Side-chain replacements in a nanobody against an Erwinia DUF943 protein

The target was a DUF943 family protein from Erwinia tracheiphila: MRDQQVCVTTDILVNNFPYTDKGKIDWWLKNKDMFKEKYGIPKPDSDGSFTVNFWDFGDGYVETDGYDRLCFSDMKPPLNCINKNSLMFVKNGKNTGMSFWVDGGIYRVKENGKTVKSNYE

The starting nanobody, numbered sequentially along its chain, was: QVQLVESGGGVVQPGRSLRLSCAASGSLSSDYIMGWYRQAPGKQRELVASIDSIDGSTNYADSVKGRFTISRDNSKNTMYLQMNSLKPEDTAVYYCYALDLLGVNPVRIPLGLYWGQGTQVTVSS

Backbone model:
Amino acid sequence: MRDQQVCVTTDILVNNFPYTDKGKIDWWLKNKDMFKEKYGIPKPDSDGSFTVNFWDFGDGYVETDGYDRLCFSDMKPPLNCINKNSLMFVKNGKNTGMSFWVDGGIYRVKENGKTVKSNYE
Amino acid sequence: QVQLVESGGGVVQPGRSLRLSCAASGSLSSDYIMGWYRQAPGKQRELVASIDSIDGSTNYADSVKGRFTISRDNSKNTMYLQMNSLKPEDTAVYYCYALDLLGVNPVRIPLGLYWGQGTQVTVSS
């Protein structure tokens, strides 16, 4: 009965993304309003939650290997998949707020707007 | 593939001006953001200014608002950063960047992100 799109996920495919954890986080913070205004992304579910996945695009789209590639149903096969090389996850929770899952751990946005590394998940 | 070539850096006294240029070669789509990041020694790269290819809207770091102006010459595929009233804290390597919005899809967003090699700006008396 309930639609399976309660938790919206957006996949951003990018090469040459900033190298440092704080550089990655800063990039999203500086660009997120442009994505929202221009494209309406991310599209949060009814409670305001969403996930944005950043993947290394590598050499671009590849064929499925039948195992662990991320494949996109809106594209025509066979070149409709990517390798799952994660760069960052951006998560927004209704009661937990925005967090950044990067190589060095998890960073959370404080009430004063600053982003600090969390000792807890 | 897109290549970005910066020029116009140098050494200047505080209060003076510089104009940086960034020429793009290769195939950007019709929908992209170009701009400038800067990186001082021991610090992270920070966004300085950006400009949208579609509507020309701009974004500036607070530290440069009112002093820096980004602009674009569509006929030459070149972006400029006019830097007025330069301060010692503006000293950094300035990198041109381009964010090519290769497809508009609310679920999947392929991006072309390109960086130049950097041009040094030094503001000192």

All structures and outcomes came from computational prediction, and none was confirmed by experiment.

1. The bottom line on Ile33Pro, in the binder's CDR1, was far poorer predicted binding. Isoleucine had rested against Met34 on a target helix, whereas the variant could not be placed reliably. Proline probably distorted the loop as well as removing a hydrophobic contact. The starting design remained the template.

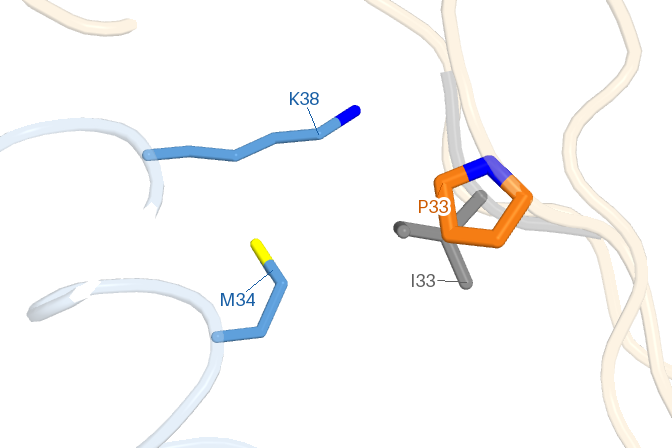
Ile33Pro near target Met34 and Lys38, with the old side chain gray, the new one orange and target residues blue. Only one of the repeated predictions is pictured each time, with dashes for its possible hydrogen bonds; the text counts only contacts that most of the models share.

2. Swapping in Asp31Asn, also in CDR1, left predicted binding about the same. Asparagine kept the hydrogen bond to target Tyr39 but lost the salt bridge to target Lys38. Binder Asp55 picked up that lysine, perhaps compensating, while binder Ile109 lost contact with target Phe35. The replacement was not kept.

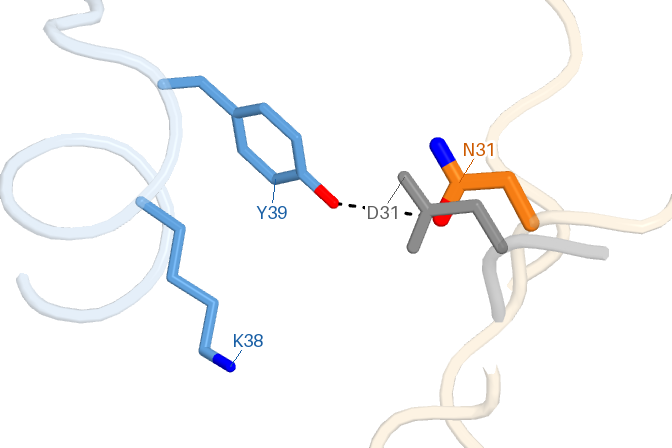
Asp31Asn beside target Lys38 and Tyr39.

3. In silico, Leu113Pro in CDR3 sharply lowered the expected affinity. Leucine had lain against target Val14, with its backbone hydrogen-bonded to target Asn16. No dependable arrangement emerged for proline, whose rigid ring and missing amide hydrogen may have ill suited this stretch. The template stood.

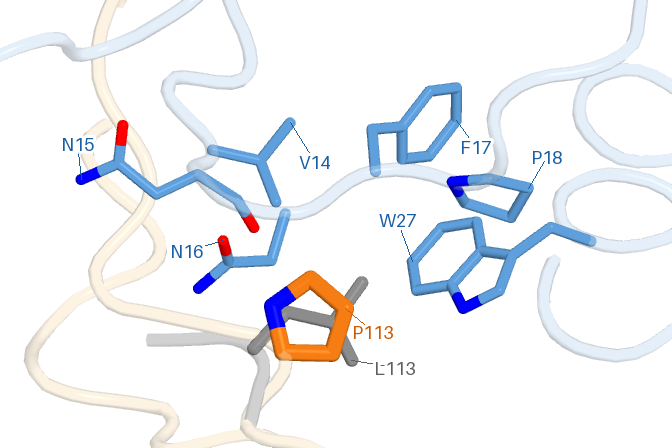
Leu113Pro laid onto the template's pose, near target Val14, Asn16 and Trp27.

4. Upon Leu111Pro in CDR3, the complex was predicted to form far less readily. Leucine had nestled among target Ile12, Val14, Trp27 and Phe35 and paired its backbone with target Leu13. The variant's position was uncertain, plausibly because proline disrupts strand pairing, and it was dropped.

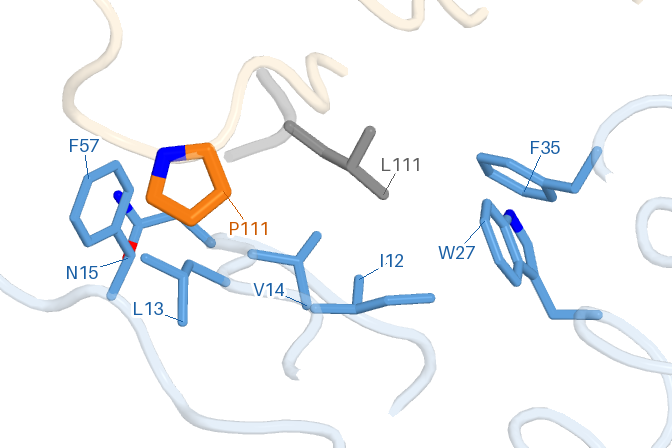
Leu111Pro laid onto the template's pose, among target Ile12, Leu13, Val14, Trp27 and Phe35.

5. The next round concerned Leu113Tyr. It hurt predicted binding, and the template stayed. Leucine's contacts with target Val14 and Asn16 gave way to an unsettled model, suggesting that a larger aromatic ring fitted this spot less well.

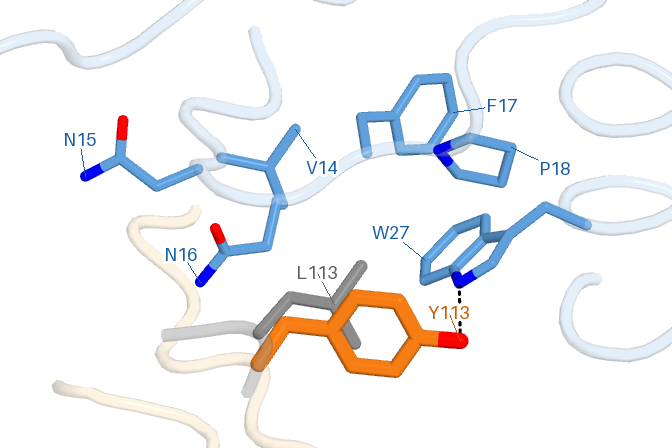
Leu113Tyr near target Val14, Asn16, Phe17 and Trp27.

6. Against the target, Ile109Leu in CDR3 made for a worse predicted binder and was set aside. Isoleucine had touched target Thr10, Ile12, Phe35 and Ile41, with backbone bonds to target Asp11 and Leu13. Leucine yielded no trustworthy geometry. Since both are hydrophobic, shape or isoleucine's greater preference for strands probably mattered.

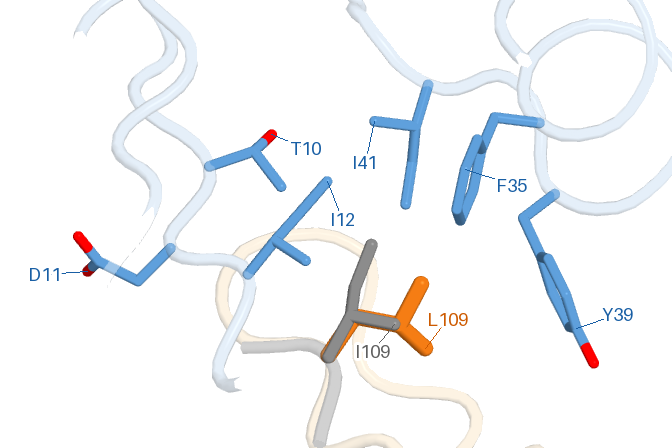
Ile109Leu among target Thr10, Ile12, Phe35 and Ile41.

7. The verdict on Leu113Ser was much poorer predicted binding, so the template held. The variant had no well-defined placement, and small, polar serine presumably could not cover target Val14 as leucine had. Together with proline and tyrosine, it pointed to a need for a medium-sized aliphatic side chain on an unkinked backbone.

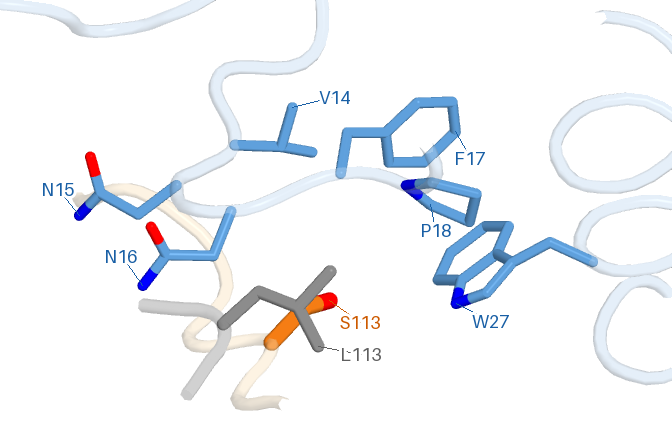
Leu113Ser near target Val14, Asn16 and Trp27.

8. Swapping in Leu111Tyr left a far weaker binder in the prediction, and it was discarded. Leucine had filled the hydrophobic hollow between target Ile12, Val14, Trp27 and Phe35, but the variant found no convincing seat. Tyrosine's bulk and hydroxyl were probably hard to bury there.

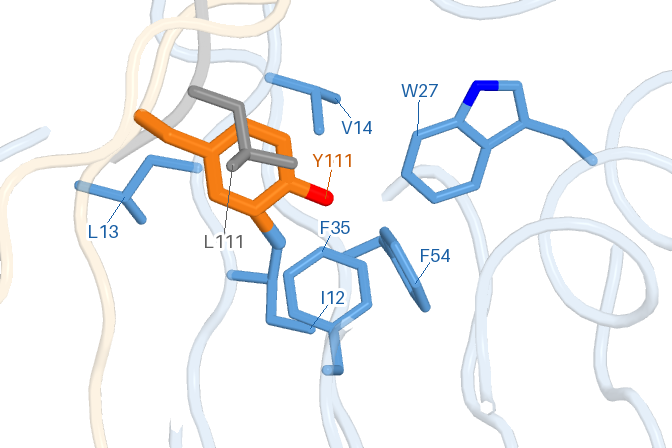
Leu111Tyr among target Ile12, Val14, Trp27 and Phe35.

9. In silico, Arg108Met in CDR3 greatly lowered the expected affinity, leaving the template unchanged. Arginine had lain along target Leu13, Phe72 and Met75, hydrogen-bonded to target Tyr61 and formed a salt bridge with target Asp74. With methionine the complex was poorly defined. A long nonpolar chain apparently could not stand in for one with a charged tip.

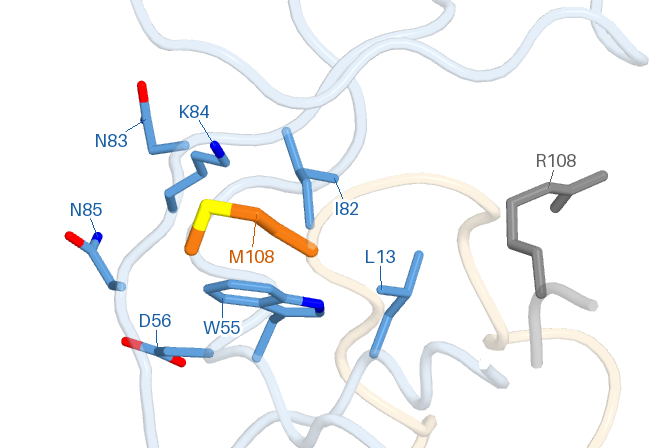
Arg108Met laid onto the template's pose, with target Leu13, Trp55, Asp56 and Lys84.

10. Upon Gly112Ala in CDR3, the complex was predicted to form more readily. Glycine had made no steady contact, and alanine only grazed target Asn15. However, binder Leu111 and Leu113 both gained backbone bonds to that asparagine, and Leu113 reached target Trp27. Contacts from binder framework residues Gln44 and Trp115 to target Lys22 and Asn16, respectively, were lost. Alanine, being less flexible, may have steadied the loop for strand pairing. This variant became the template.

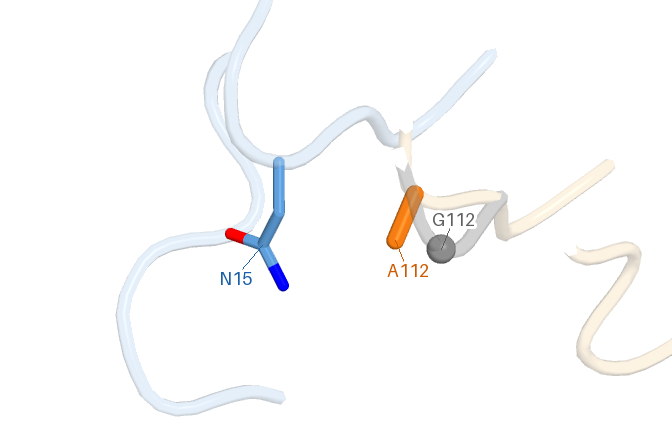
Gly112Ala beside target Asn15.

11. The following round brought Ile109Thr. It hurt predicted binding and was not adopted. Threonine merely brushed target Leu13, losing isoleucine's packing and backbone bonds. The binder shifted, with its Leu101 moving from target Tyr39 to Met34 and its Asp31 and Asp52 letting go of target Tyr39 and Lys38, respectively. Threonine branches as isoleucine does, so branching seemed insufficient without hydrophobic bulk.

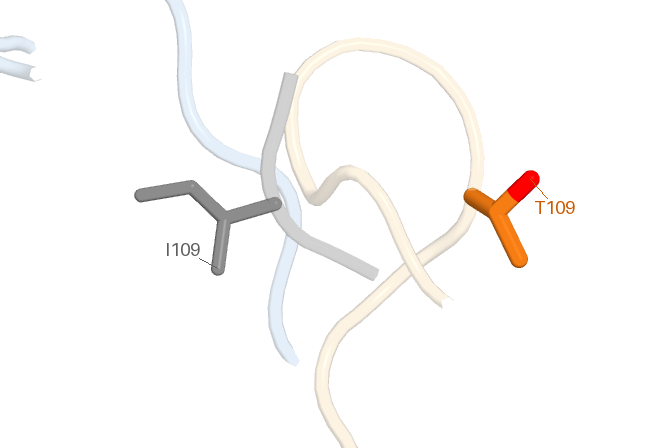
Ile109Thr, with the earlier binder laid onto the new pose and no target residue near enough to draw.

12. Against the target, Val107Asp in CDR3 made for an essentially unchanged binder in the prediction. Both residues paired their backbone with target Asp11, which suggested that the side chain mattered little. The template kept valine.

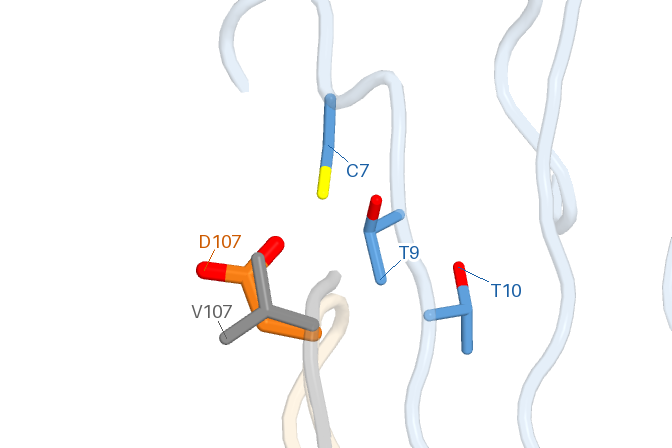
Val107Asp near target Cys7, Thr9 and Thr10.

13. The bottom line on Leu111His was far poorer predicted binding. In the template, leucine touched target Ile12, Val14 and Phe35 and paired with the backbone of target Leu13 and Asn15. The histidine variant could not be positioned with any certainty, probably because a polar ring suited that greasy hollow badly. Leucine stayed.

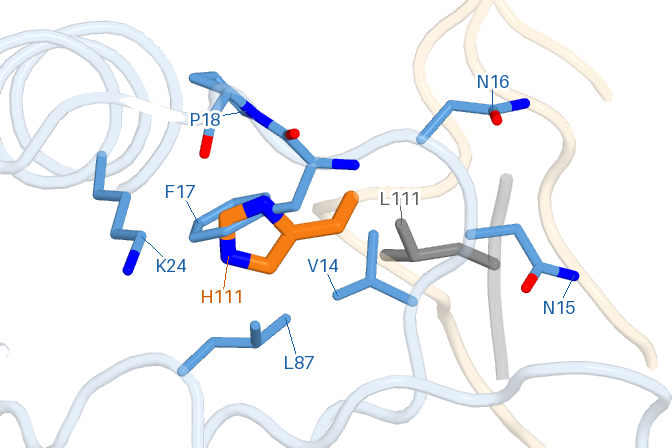
Leu111His laid onto the template's pose, near target Val14, Asn15, Asn16 and Phe17.

14. Swapping in Leu99Val, in CDR3, left a weaker predicted binder, which was not carried forward. Both side chains leaned on target Trp27, so the contacts did not explain the difference. The shorter valine may simply have covered the ring less fully.

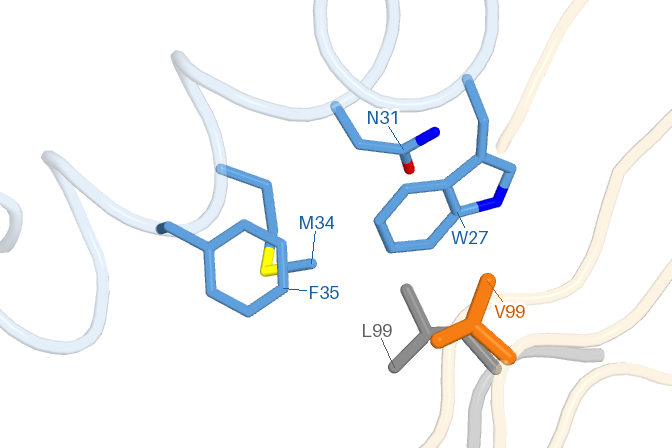
Leu99Val near target Trp27, Asn31, Met34 and Phe35.

15. In silico, Pro110Ile in CDR3 greatly raised the expected affinity. Isoleucine retained proline's contacts with target Leu13 and Phe57 and added target Tyr61, which binder Arg108 ceased to press against. Binder Leu111 also regained target Trp27. A larger, strand-favoring side chain probably fitted this aromatic patch better while supporting the neighboring backbone pairing. This variant became the template.

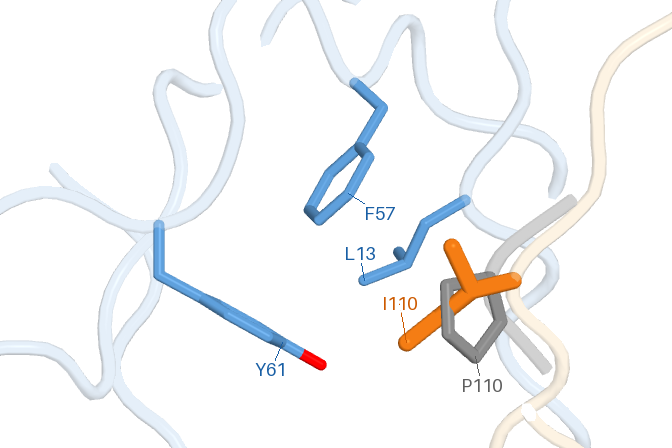
Pro110Ile beside target Leu13, Phe57 and Tyr61.

16. Upon Ala112Gly, which restored the original residue, the complex was predicted to form less readily. Either residue only skimmed target Asn15, and binder Pro106 even gained a backbone hydrogen bond to target Thr10, so the contacts did not account for the decline. The result again fitted a cost of glycine's flexibility, and alanine was retained.

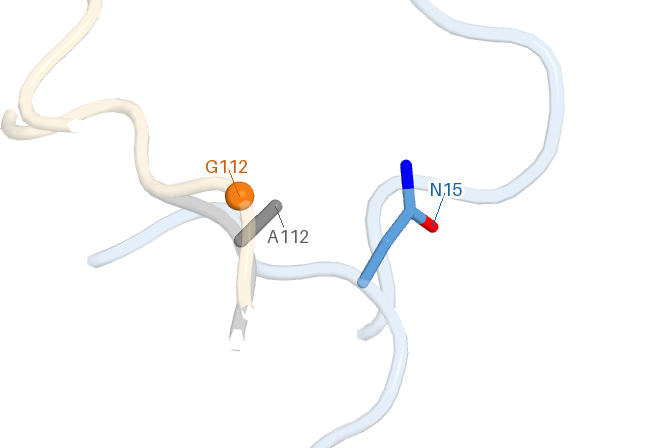
Ala112Gly beside target Asn15.

The best design carried Gly112Ala and Pro110Ile and was predicted to bind far better than the start, with a confidently modelled interface: QVQLVESGGGVVQPGRSLRLSCAASGSLSSDYIMGWYRQAPGKQRELVASIDSIDGSTNYADSVKGRFTISRDNSKNTMYLQMNSLKPEDTAVYYCYALDLLGVNPVRIILALYWGQGTQVTVSS

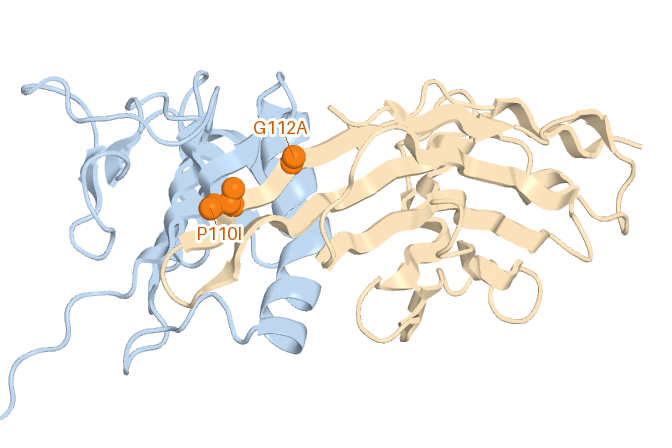
The whole final complex, with the target pale blue, the binder pale orange and binder Ala112 and Ile110 as orange spheres.

Overall, the predictions favored a CDR3 running alongside a target strand, with binder positions 107, 109, 111 and 113 bonding to the backbone of target Asp11, Leu13 and Asn15. Aliphatic side chains of the right shape carried much of this interface: isoleucine at binder positions 109 and 110, and leucine at 99, 111 and 113. Alanine was preferred to glycine at 112, and arginine to methionine at 108, opposite target Asp74. On the target's helical face, binder Ile33 covered target Met34, while binder Asp31 and Asp52 paired with target Lys38.

The binder tolerated asparagine at 31 and aspartate at 107 without predicted gain. The predictions argued against proline at 33, 110, 111 or 113, the aromatic rings tried at 111 and 113, and small polar residues at 109 or 113. Even the conservative Ile109Leu and Leu99Val were disfavored, suggesting that this target called for a close fit as well as hydrophobicity.